Target, a NUDIX hydrolase from unclassified Oscillospiraceae (possibly one domain of it): MRLLFDMDKKDYDPDGTKFFRPSVRGIIVRGGKLALVHSLKYDYYKFPGGGIDDGETHTATLVREVREETGLNVLPESVREYGYVYRAQKGKTEDIFVQENFYYFCGVSDVRSGTSLDGYEAEEQFTLEFAASRYAAEVNRTHDHGEKDGNERFAVMNERDTRVLEMLADELGL

Starting binder, a 77-residue minibinder: SMNEEITEKIKKRLYEILDDYRAKHGPNVVSAPLMLSMIDAAKSYGATKISSLKEDDSITFDFELNGERQTVILDLK

The site consists mainly of target strand residues, including K33, H38, D43 and T127 to F130, together with loop residues such as L40, R112 to T115 and Q125, and the helical residue Y135. The starting binder sets A32, M35 and L36 of its second helix against target L40. Its first strand runs beside target L128 to F130, where binder K54 makes backbone hydrogen bonds and a salt bridge to target E129. All complexes described here are computed models, so every binding outcome is a prediction and not a measurement.

The first design changes A to P at position 32 and K to E at position 49, and predicted binding is much stronger. In the second helix, P32 keeps alanine's contacts with target L40 and D43 and also reaches H38. Loop position 49 has no lasting contact with either side chain, while binder S52 gains backbone hydrogen bonding to target L128. The proline ring may fill the site better, but the edits are not tested separately. This design becomes the reference.

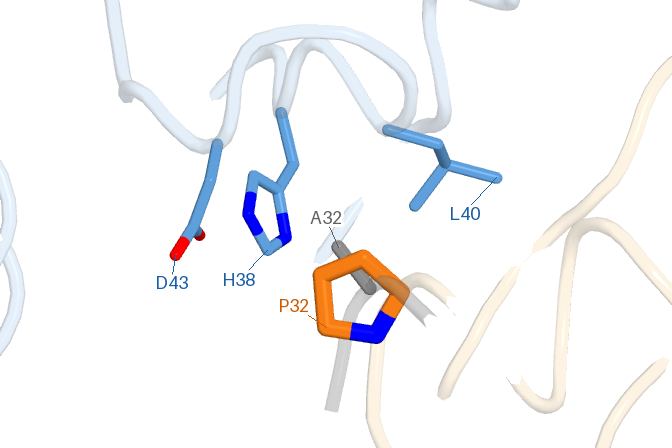
A to P at position 32 beside target H38, L40 and D43, with the old side chain gray, the new one orange and target residues blue. These views use one predicted model apiece and draw its polar contacts as dashes; a bond that most other predictions lack is treated as absent in the text.

The next design combines P to S at position 32, D to W at position 40 and K to R at position 54. The modelled interaction gets stronger, and the pose shifts. R54 retains the salt bridge to target E129, pairs its backbone with F130, and both lies against and hydrogen bonds to Y135. Arginine's broad, flat guanidinium group plausibly suits this pairing of acid and aromatic ring, although the gain cannot be assigned to one edit. S32 touches only target D43, and binder W40, like the aspartate before it, makes no persistent contact. Binder E49 now meets target G114 and hydrogen bonds to T115, while binder I39, S52 and L53 lose contacts with target Q125, T127 and R112, respectively. All three edits carry forward into the new reference.

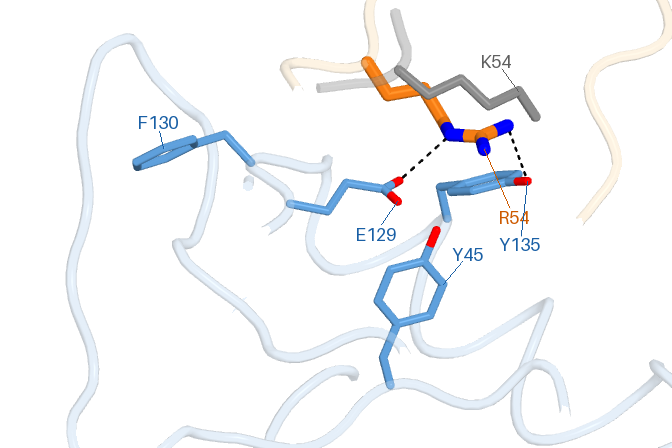
K to R at position 54 with target Y45, E129, F130 and Y135, the old binder superimposed on the new pose.

Changing S to A at position 52 weakens predicted binding. This strand residue keeps its backbone hydrogen bonds to target L128 and F130, so the contacts do not explain the loss. The reference keeps serine.

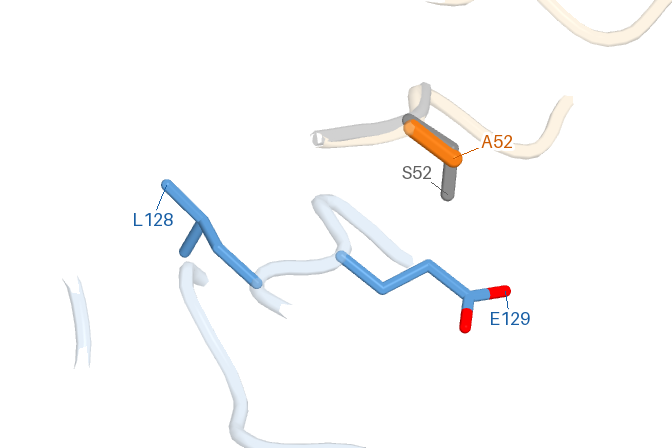
S to A at position 52 beside target L128 and E129.

With S to Y at position 52, L to Q at position 53 and R to I at position 54, the modelled interaction is far weaker, and the binder cannot be placed reliably. In the reference, these strand residues pair with the target backbone, rest a leucine against target K33 and F130, and engage E129 and Y135. Isoleucine cannot reproduce arginine's polar contacts, though the other edits may also contribute.

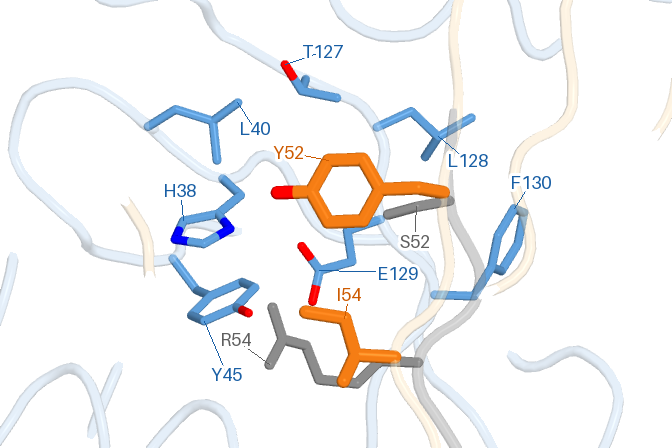
S to Y at position 52 and R to I at position 54, overlaid on the reference pose near target H38, L40, Y45 and T127 to F130.

Another design changes E to F at position 49, S to E at position 52 and R to H at position 54. Predicted binding falls sharply, leaving the pose uncertain. Phenylalanine lacks the carboxylate that can hydrogen bond to target T115, E52 puts an acid near target E129, and histidine is shorter than arginine and mostly uncharged. Any of these could matter.

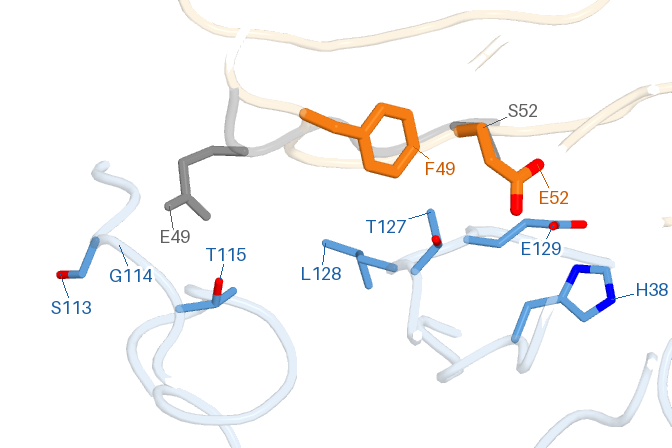
E to F at position 49 and S to E at position 52, overlaid on the reference pose near target H38, S113 to T115 and T127 to E129.

The single edit R to E at position 54 makes the modelled interaction much weaker, and no dependable pose emerges. A negative charge replaces the positive partner of target E129, so repulsion probably compounds the loss of the salt bridge and the Y135 contacts.

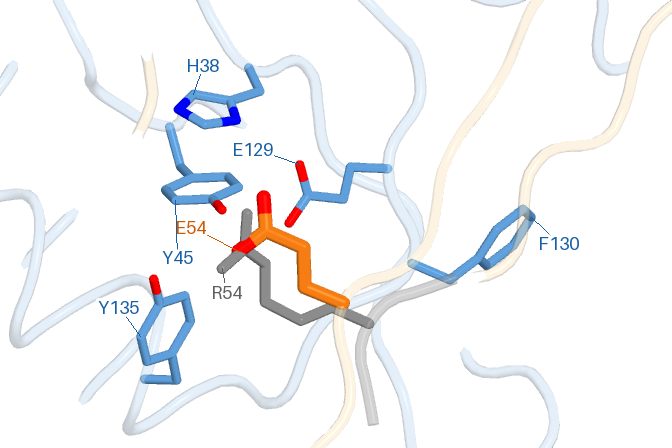
R to E at position 54, overlaid on the reference pose near target H38, Y45, E129, F130 and Y135.

Pairing L to T at position 36 with R to G at position 54 gives far weaker predicted binding and an unresolved placement. In the reference, helical L36 lies against target L40 and Q125, and threonine offers less nonpolar surface there. Glycine has no side chain for E129 or Y135 and may loosen the strand.

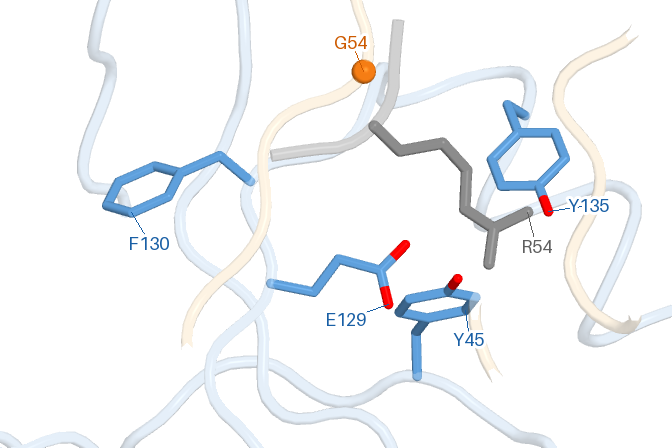
R to G at position 54 with target Y45, E129, F130 and Y135.

When R to V at position 54 is the only edit, the modelled interaction weakens greatly. Valine merely grazes target K33 and F130, and the salt bridge, the backbone hydrogen bond and the Y135 contacts all disappear. Valine is neutral and generally favors strands, which suggests that this position needs arginine's reach and polar tip, and that avoiding repulsion is not enough.

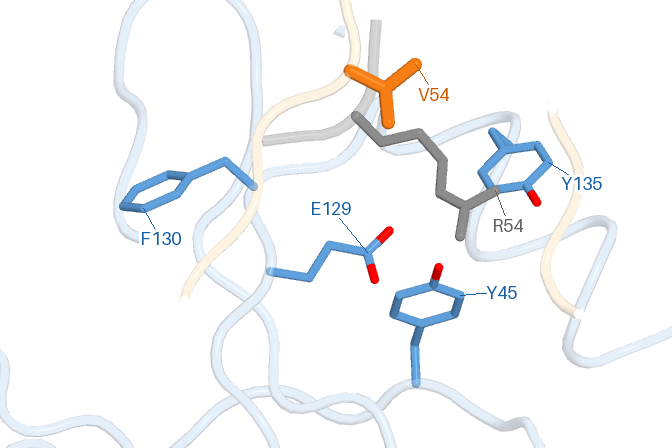
R to V at position 54 with target Y45, E129, F130 and Y135.

For E to R at position 49 together with R to K at position 54, predicted binding is much weaker, with no trustworthy pose. Lysine preserves the charge and forms the E129 salt bridge in earlier designs, but there it does not engage target Y135. The charge reversal at position 49 meanwhile removes the glutamate that meets target G114 and T115. Positive charge at position 54 is thus insufficient in this combination, although the two effects cannot be separated.

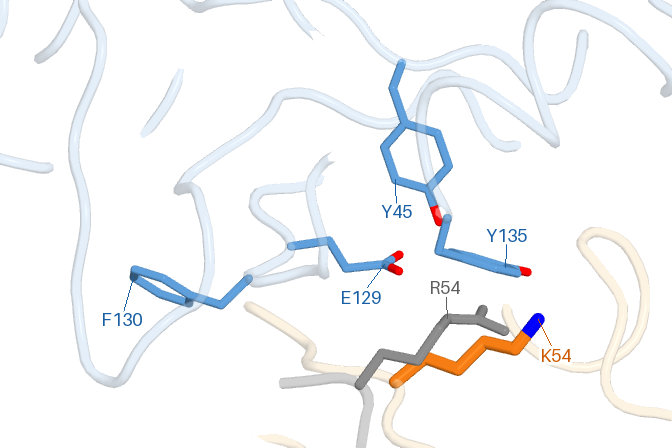
R to K at position 54, overlaid on the reference pose near target Y45, E129, F130 and Y135.

The following design has L to Q at position 36, R to V at position 54 and D to E at position 62. Its modelled interaction is far weaker and its placement doubtful. Glutamine brings a polar group to the contact with target L40, and E62 lengthens the second-strand acid that forms a salt bridge to target R112 in the reference. Since V54 alone causes a large loss, little can be concluded about the other two edits.

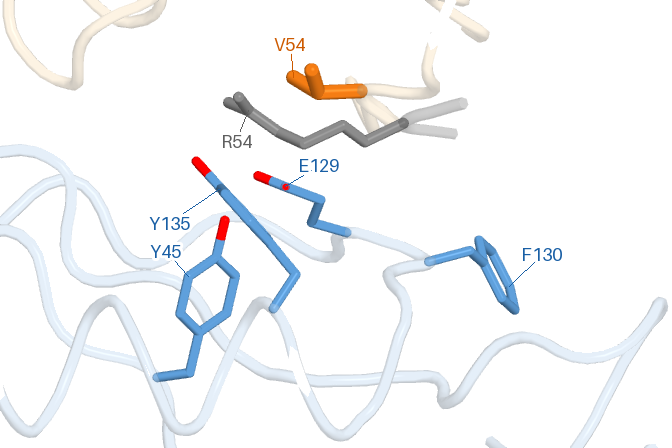
R to V at position 54, overlaid on the reference pose near target Y45, E129, F130 and Y135.

Predicted binding is weaker after M to T at position 35. The helical threonine still touches target L40, and binder S52 gains a hydrogen bond to target E129, but hydrogen bonds from binder E49 to target T115 and from binder R54 to target Y135 are lost. The shorter, branched side chain may seat the helix differently and so disturb distant contacts. Methionine stays in the reference.

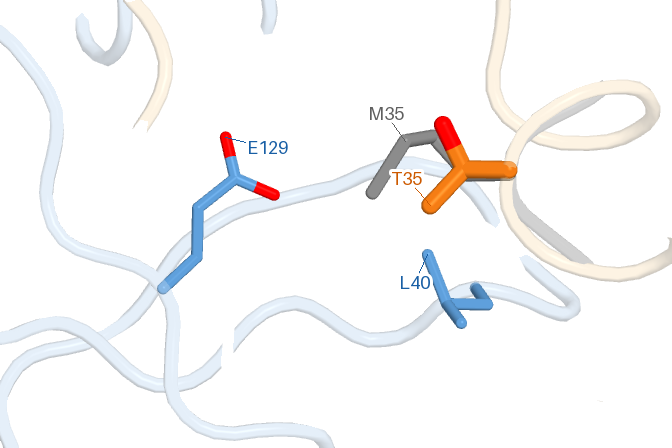
M to T at position 35 with target L40 and E129.

Introducing E to Y at position 49, S to W at position 51 and R to Y at position 54 leaves the modelled interaction much weaker and the pose undetermined. In the reference, the small strand residue S51 hydrogen bonds to target R112 and sits against L128, where tryptophan may not fit. The tyrosines also remove the charged groups facing target T115 and E129.

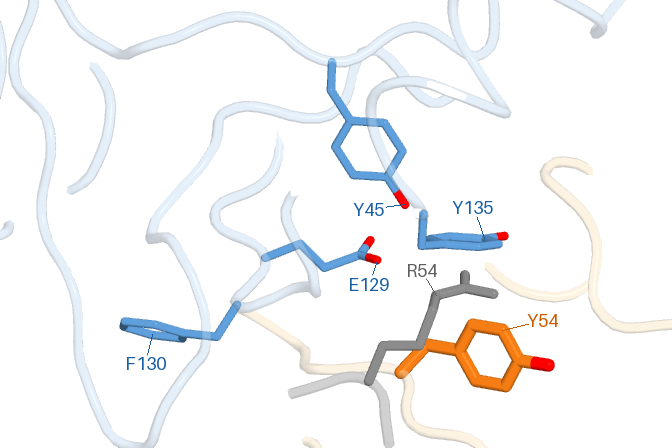
R to Y at position 54, overlaid on the reference pose near target Y45, E129, F130 and Y135.

A design with S to T at position 32, R to M at position 54 and R to Q at position 69 shows far weaker predicted binding and no settled pose. Threonine adds a methyl group near target D43, and Q69 removes a third-strand positive charge close to target R112. Any relief from repulsion is outweighed, plausibly because methionine is long but cannot form the E129 salt bridge.

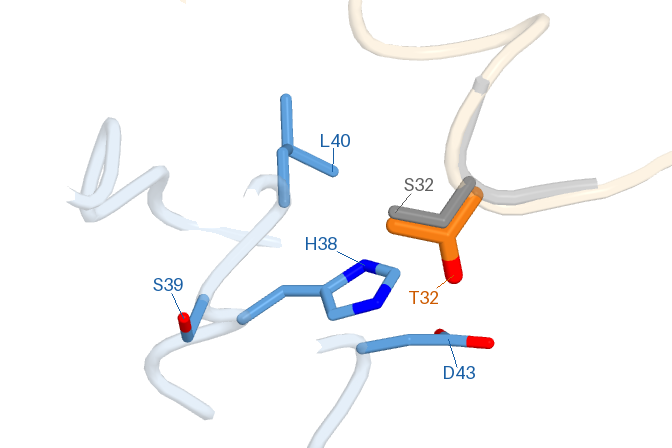
S to T at position 32, overlaid on the reference pose near target H38, S39, L40 and D43.

With M to R at position 35 and L to V at position 36, the modelled interaction gets much weaker, and the binder's position becomes uncertain. Both original residues cover target L40, and the edits put a charge and a shorter side chain in their place. R54 is retained, so this nonpolar patch appears to matter in its own right.

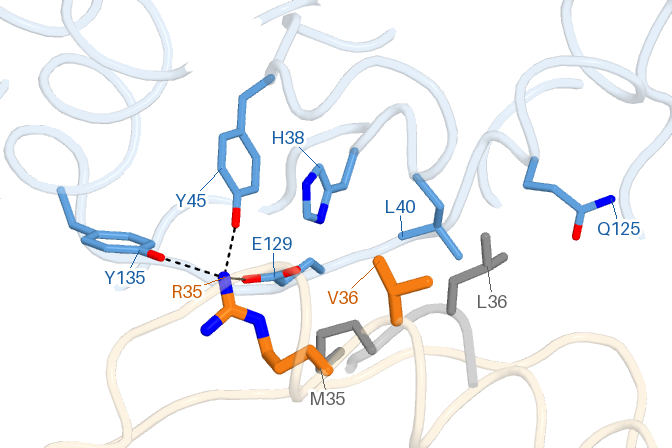
M to R at position 35 and L to V at position 36 with target H38, L40, Y45, Q125, E129 and Y135.

Changing R to E at position 13 strengthens predicted binding. This first-helix position makes no sustained target contact before or after, and the only contact change is a lost hydrogen bond from binder E49 to target T115. The contacts do not account for the gain, which might reflect overall charge or the binder's own fold. This design becomes the reference.

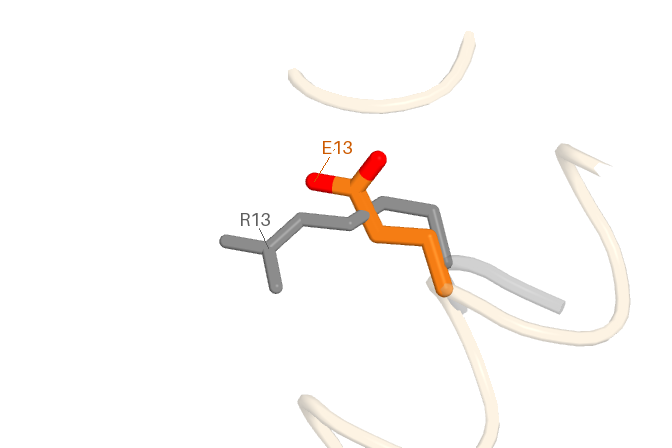
R to E at position 13, with no target residue near enough to be drawn.

The edit L to W at position 53 makes predicted binding much weaker. Tryptophan keeps leucine's contacts with target K33 and F130 and extends to R30 and G31. Binder K43 also gains a hydrogen bond to target Q125, and binder E55 a salt bridge to target K33. These additions do not explain the loss, though the bulky ring may strain the fit of the strand.

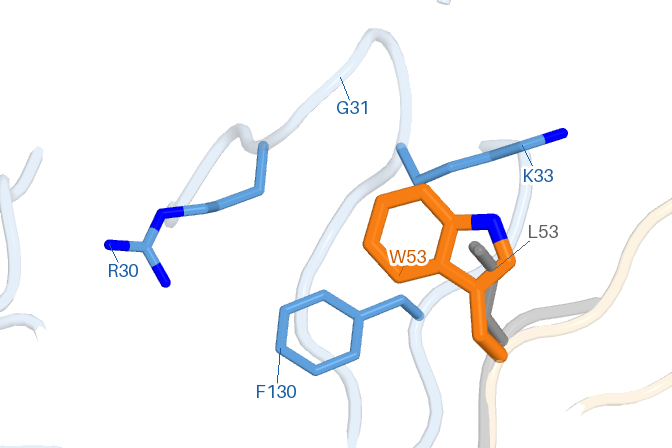
L to W at position 53 with target R30, G31, K33 and F130.

The best design overall is the reference carrying E13, S32, W40, E49 and R54. Its predicted binding is much stronger than that of the starting binder, and its interface is modelled with confidence.

Final binder: SMNEEITEKIKKELYEILDDYRAKHGPNVVSSPLMLSMIWAAKSYGATEISSLREDDSITFDFELNGERQTVILDLK

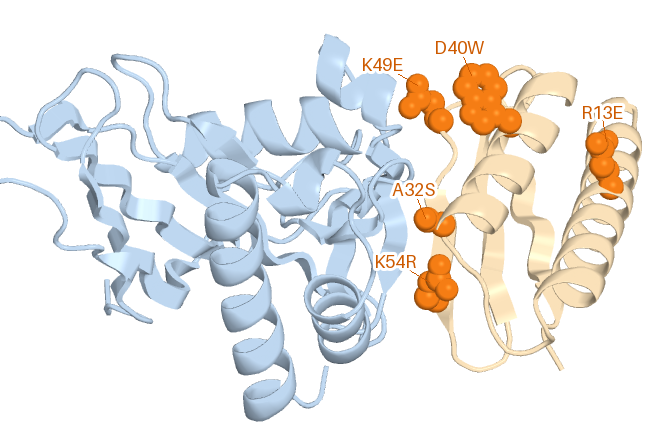
The whole final complex, with the target pale blue, the binder pale orange and side chains that differ from the start as orange spheres.

For this target, the predictions favor a binder strand that pairs with the backbone of target L128 and F130 and presents arginine at position 54 to E129 and Y135. Around it, they favor serine over alanine at position 52 and leucine over tryptophan at position 53. They also favor nonpolar M35 and L36 against target L40, and glutamate over arginine at position 13, away from the interface. Small polar S32 near target L40 and D43, S51 near R112 and L128, and E49 near G114 complete the modelled interface, although none is tested alone. The changes to avoid are replacing R54, particularly with an acidic or short nonpolar residue, shortening or charging the helical patch, and adding bulk at position 53 simply to make more contacts.